# Tuning a minibinder against an ArsR family regulator

The target is an ArsR family transcriptional regulator from the Terrabacteria group.

Target sequence: MKHECETYAINPEKVRHVKDLLDLENPTEVADIFKALSDPTRVKIVFALRVEEAMCVCDLAHVSDMSTATTSHHLRLLYKLGLVRAEKKGKEVYYQLDDDHVRHILDMVFAHQKEGRIRHDEA

Starting binder: SEEEMERLLREIERLLRRFNRALADGDARAVYRIGDRLLDVIFDALMLSGGVDDRVFDDIRYTRAAVSAVRAAQ

Every structure and binding outcome here comes from computational prediction, with nothing measured.

## The acidic residues and the loop

Step 1 makes D40E and D54G in the starting binder, our initial template. The variant should bind far less tightly than the template. D40, on the binder's second helix, forms salt bridges with target R76 and K80, while D54, on its third helix, pairs with target K88. With one acid lengthened and the other removed, the model cannot place the binder confidently. Either substitution could be responsible, and neither is kept.

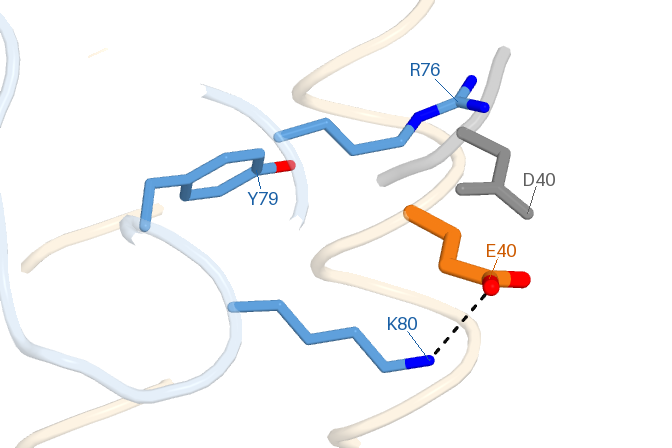
D40E beside target R76, Y79 and K80, with the old side chain in gray, the new one in orange and target residues in blue. These views use one predicted model apiece and draw its polar contacts as dashes; the text follows the consensus of the predictions, so the two can differ.

Step 2 tries G50W, in the loop between those helices. The modeling suggests that it greatly loosens binding. G50 only grazes target K91 and V93, and with tryptophan there is no reliable pose. The large ring may not fit, or the loop may need a backbone shape that glycine adopts more easily.

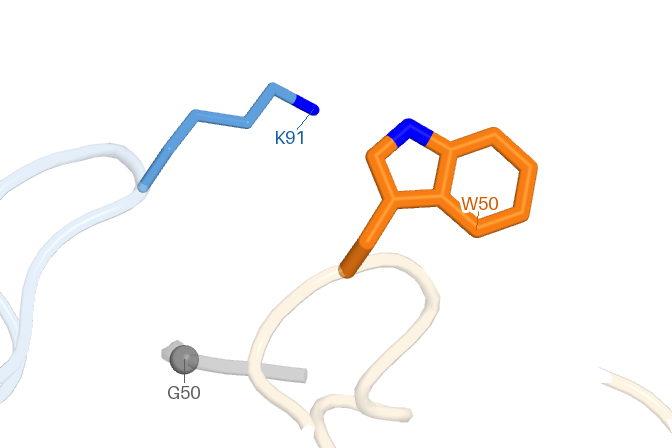
G50W near target K91, with the variant laid onto the template's pose.

## The third helix and the target's strands

Step 3 is R64L. With this substitution included, the binder is predicted to fall far behind the template. Binder R64 hydrogen bonds to the backbone of target Y79 and V84, packs against Y79 and forms a salt bridge with D98. Leucine can pack, but its side chain has no charge or hydrogen bond donors, which probably explains why no convincing complex emerges.

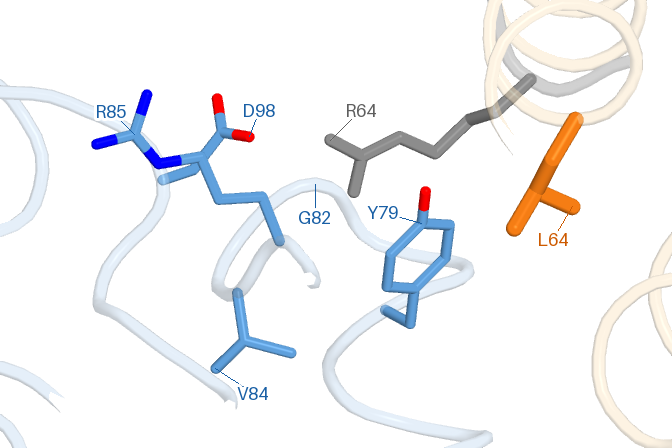
R64L among target Y79, G82, V84, R85 and D98.

Step 4 combines D36S and F57Y. For predicted binding, the pair is detrimental. On the binder's second helix, S36 offers target K80 a hydrogen bond where D36 made a salt bridge. On the third, F57 lies against the target strand at A86, E87 and K88, but Y57 only brushes it.

The backbone at binder L39 and D40 gains hydrogen bonds to target Y79 and R76. However, binder M47 leaves target S72, D54 loses its salt bridge, and R64 lets go of V84. The cost cannot be assigned to either substitution alone.

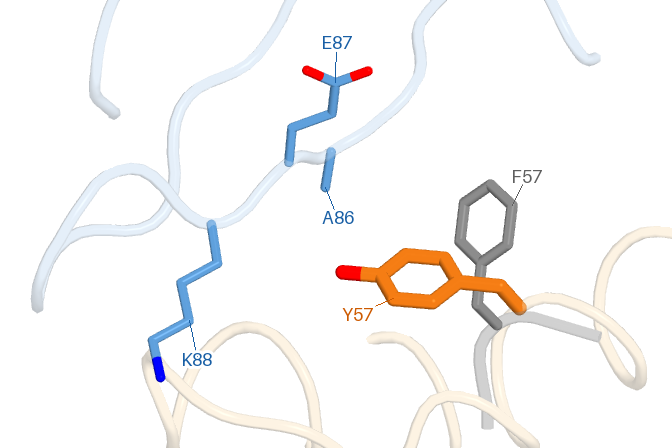
F57Y beside target A86, E87 and K88, with the old binder laid onto the new pose.

Step 5 makes D54E, and the binder is expected to bind less tightly. The charge is unchanged, yet E54 hardly reaches target K88, the salt bridge partner of D54. The backbone hydrogen bonds gained in step 4 reappear, but binder R64 loses its Y79 packing and its links to V84 and D98. Aspartate's shorter length seems to suit this spot, so the template keeps it.

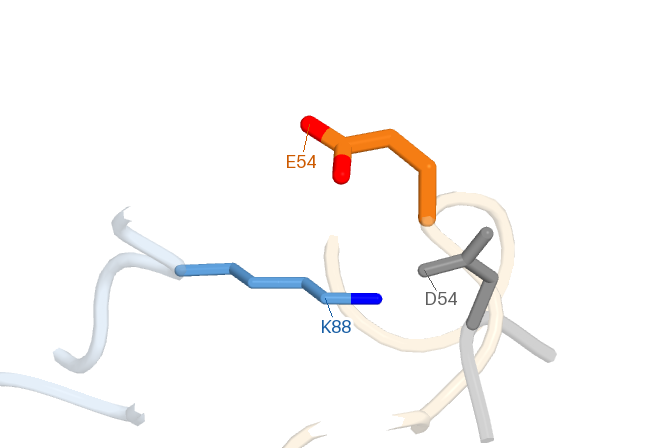
D54E beside target K88.

## The middle of the interface and its flanks

Step 6 introduces F43W and R61T. This variant should bind more tightly than the template. F43, on the binder's second helix, nestles against target L75, R76, Y79 and Y95. Tryptophan keeps that packing and adds a hydrogen bond to target S72, something its ring NH allows and phenylalanine cannot offer. Position 61, on the third helix, only skims target Y79 before and after. The contacts point toward W43, though this step cannot separate the substitutions. Both join the template.

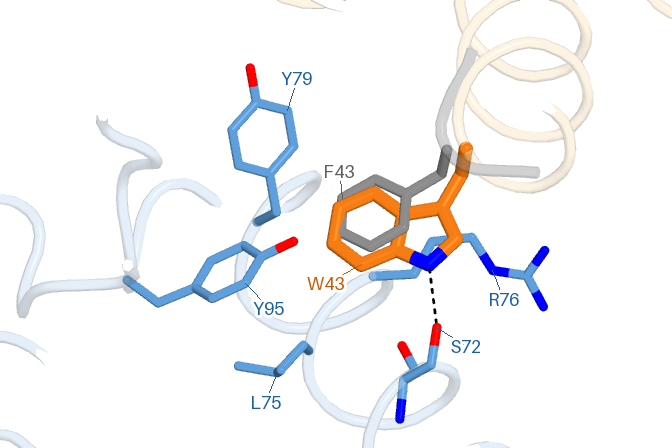
F43W among target S72, L75, R76, Y79 and Y95.

Step 7 pairs F57T with R64E. The modeling points to much looser binding. In the updated template, binder F57 covers target V93 as well as A86, E87 and K88, an area threonine is probably too small to span. Glutamate at 64 would bring a negative charge toward target D98. No dependable pose remains to show which matters more.

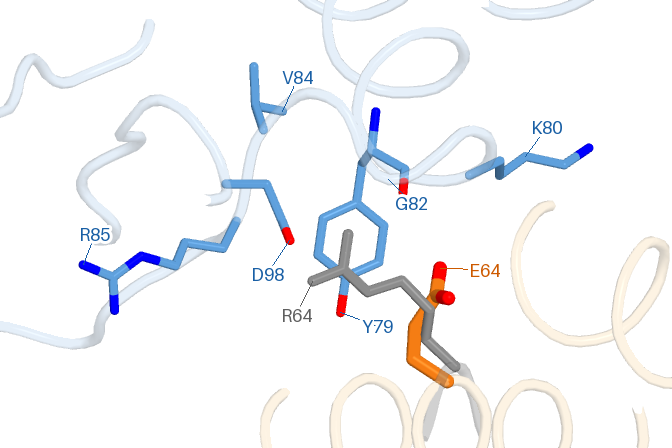
R64E near target Y79, K80, V84 and D98, with the variant laid onto the template's pose.

Step 8 is D40W. A binder carrying it is predicted to underperform the template badly. A bulky, neutral ring replaces the carboxylate that pairs with target R76 and K80, and the binder's placement becomes uncertain. This positively charged patch appears to favor a compact acid.

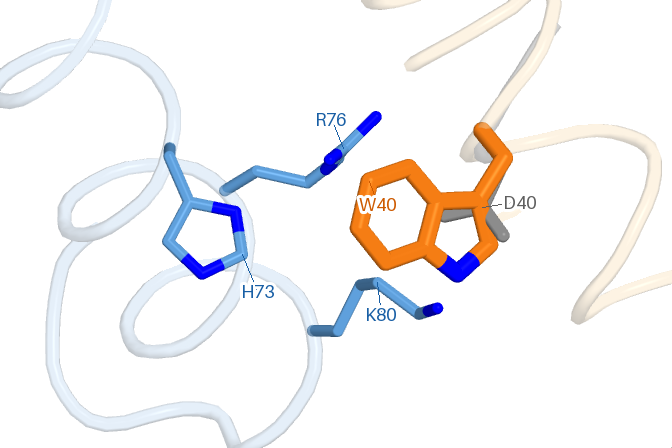
D40W near target H73, R76 and K80, with the variant laid onto the template's pose.

Step 9 makes D54E and F57M, a combination computed to be strongly detrimental to binding. The binder shifts, and neither new residue keeps a steady contact, giving up the K88 salt bridge and the packing on the target's strands. Binder W43 and M47 lose their contacts with target S72, and binder V52 leaves K91. New hydrogen bonds, from binder L39 to target Y79 and binder S68 to target E29, apparently cannot compensate. D54E was already unfavorable alone, so the share due to M57 is unclear.

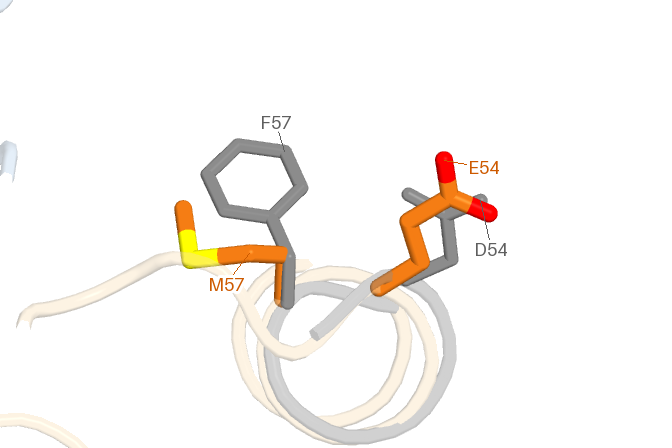
F57M and D54E, with the old binder laid onto the new pose and no target residue close enough to draw.

Step 10 tries F57H and R64H, and the binder is expected to bind far less tightly. The model finds no trustworthy arrangement. Histidine is more polar than F57, which may weaken packing on the target's strands. It is also shorter than R64 and mostly uncharged, so it is unlikely to link target Y79, V84 and D98. Again, the effects are entangled.

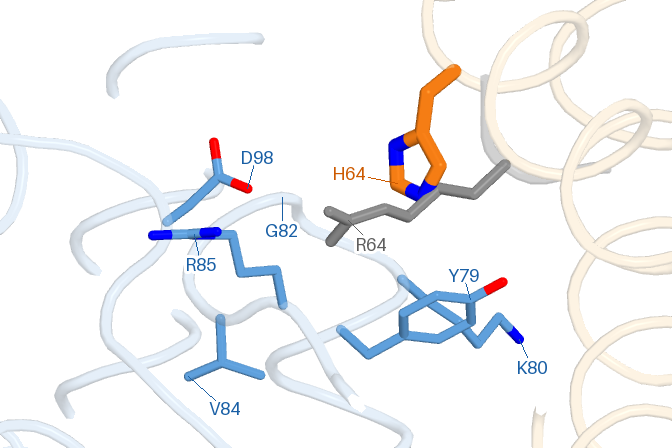
R64H among target Y79, K80, G82, V84, R85 and D98.

## Around target Y79 and S72

Step 11 is I60L, on the binder's third helix. The variant should bind more tightly than the template. Both side chains pack on target Y79, so the contacts alone do not explain the gain. Leucine branches farther from the backbone and generally favors helices more than isoleucine does, which could improve the fit or steady the helix. L60 is carried forward.

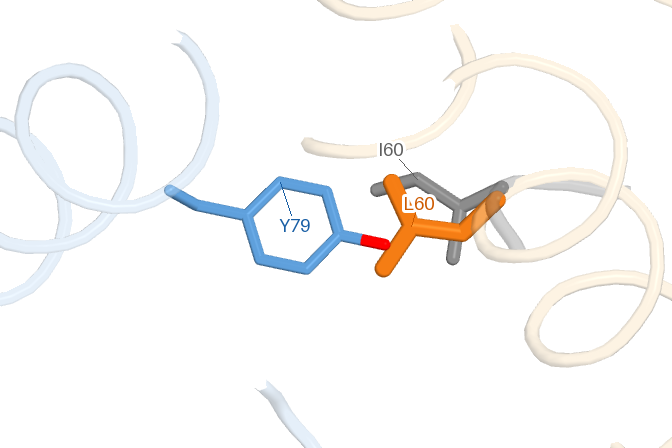
I60L against target Y79.

Step 12 reverts position 43 with W43F. The modeled complex suggests that this loosens binding. Phenylalanine still packs on target L75, R76, Y79 and Y95, but the hydrogen bonding from W43 to the side chain and backbone of S72 disappears. Binder D40, M47 and V52 pick up packing on target R76, T68 and K88, respectively, apparently without making up the loss. With T61 still in place, this comparison isolates a benefit from tryptophan, plausibly through its bonding to S72.

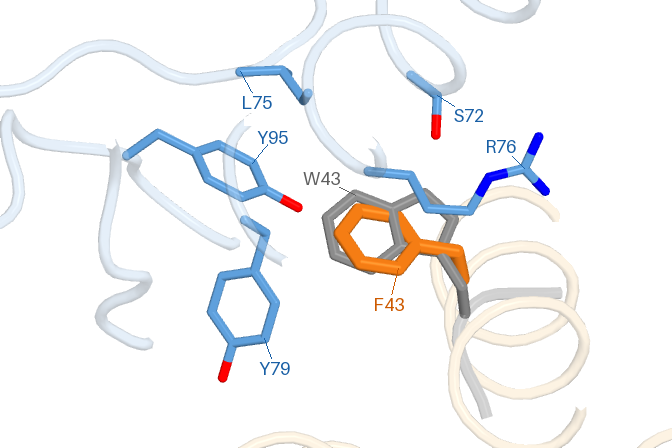
W43F among target S72, L75, R76, Y79 and Y95.

Step 13 combines W43F with G51A. With both included, the binder is predicted to track the template closely. F43 again gives up the hydrogen bonding to target S72. In the binder's loop, however, A51 packs on target K91, which glycine hardly touched, and V52 gains a backbone hydrogen bond to the backbone of K91. The extra M47 and V52 packing from step 12 also returns.

Since W43F alone costs predicted binding, G51A seems to offset it. A tie leaves the template unchanged, and A51 alongside W43 is untested.

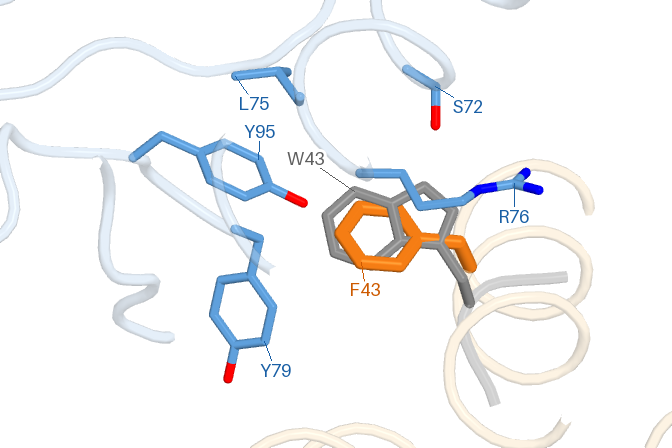
W43F, made here together with G51A, beside target S72, L75, R76, Y79 and Y95.

Step 14 makes L60N, which is highly detrimental to predicted binding. Binder L60 rests on target Y79, and with asparagine the complex can no longer be modeled with confidence. A polar amide is probably a poor partner for that ring, and asparagine also tends to destabilize helices.

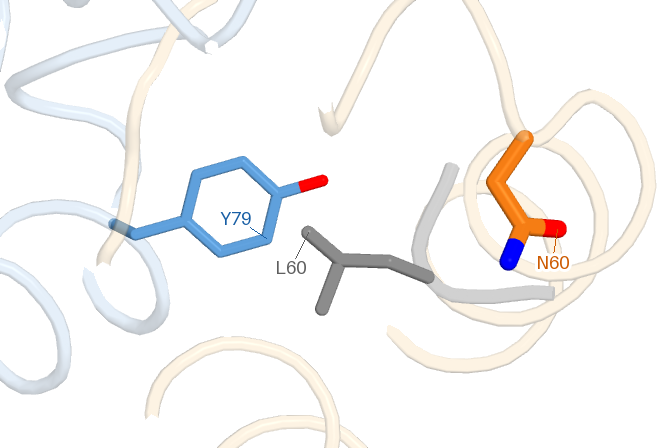
L60N beside target Y79, with the variant laid onto the template's pose.

Step 15 introduces L46M and L60F, and the binder is expected to bind much less tightly. L46, on the binder's second helix, only just meets target V93, while L60 packs on Y79. Both replacements are hydrophobic, yet no credible pose results. Phenylalanine may crowd Y79, or methionine may disturb the binder's own packing.

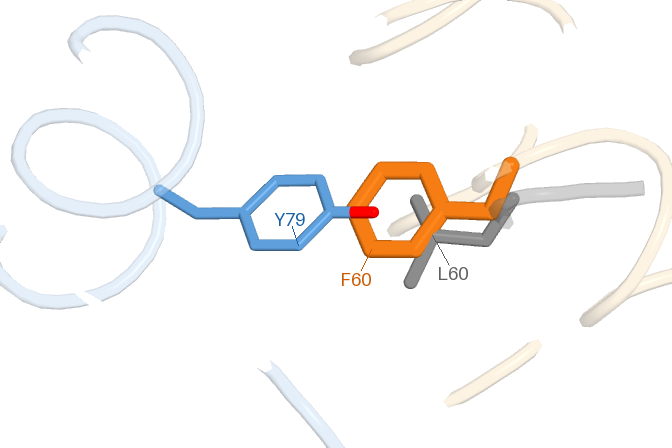
L60F beside target Y79.

## The charged anchors

Step 16 combines D40E and R64P. The variant should bind far less tightly than the template, and its position on the target is unresolved. Glutamate lengthens the acid facing target R76 and K80. Proline removes the side chain that reaches target Y79, V84 and D98, and is likely to distort the binder's third helix. Because D40E is never tried alone, its own effect remains unknown.

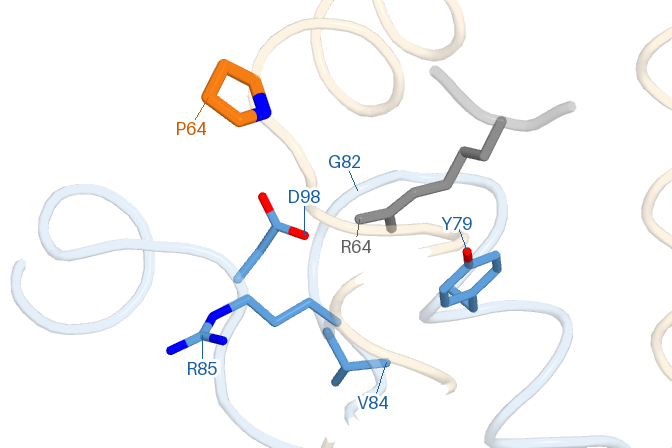
R64P near target Y79, G82, V84, R85 and D98, with the variant laid onto the template's pose.

## What this target wants

The best design is the template from step 11, carrying F43W, I60L and R61T. It has a confidently modeled interface and is predicted to bind much more tightly than the starting binder.

Final binder: SEEEMERLLREIERLLRRFNRALADGDARAVYRIGDRLLDVIWDALMLSGGVDDRVFDDLTYTRAAVSAVRAAQ

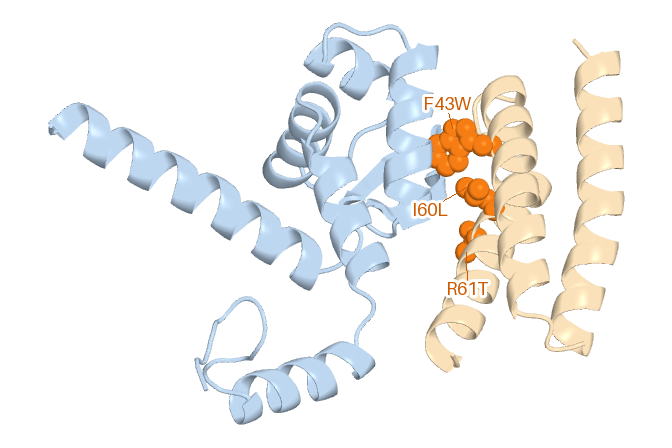
The final complex, with the target in pale blue, the binder in pale orange and side chains that differ from the start as orange spheres.

At the center, the predictions favor tryptophan at binder position 43, where it both packs on target L75, R76, Y79 and Y95 and hydrogen bonds to S72. At 60 they favor a medium-sized aliphatic side chain against Y79, with leucine ahead of isoleucine. F57 covers the target's strands, and every variant replacing it fares worse, although each also carries another substitution.

Around this core, the predictions favor well-placed charges: D40 for target R76 and K80, D54 for K88, and R64 for D98 and the backbone of Y79 and V84. Binder D36 and R71 add salt bridges to target K80 and E29, and L39, M47 and V52 add packing, but none is tested individually. Alanine at 51 is a possible addition, while T61 has no demonstrated benefit of its own.

The predictions argue against tryptophan at 40 or 50, the longer glutamate at 54, a polar asparagine at 60, and giving up the arginine at 64.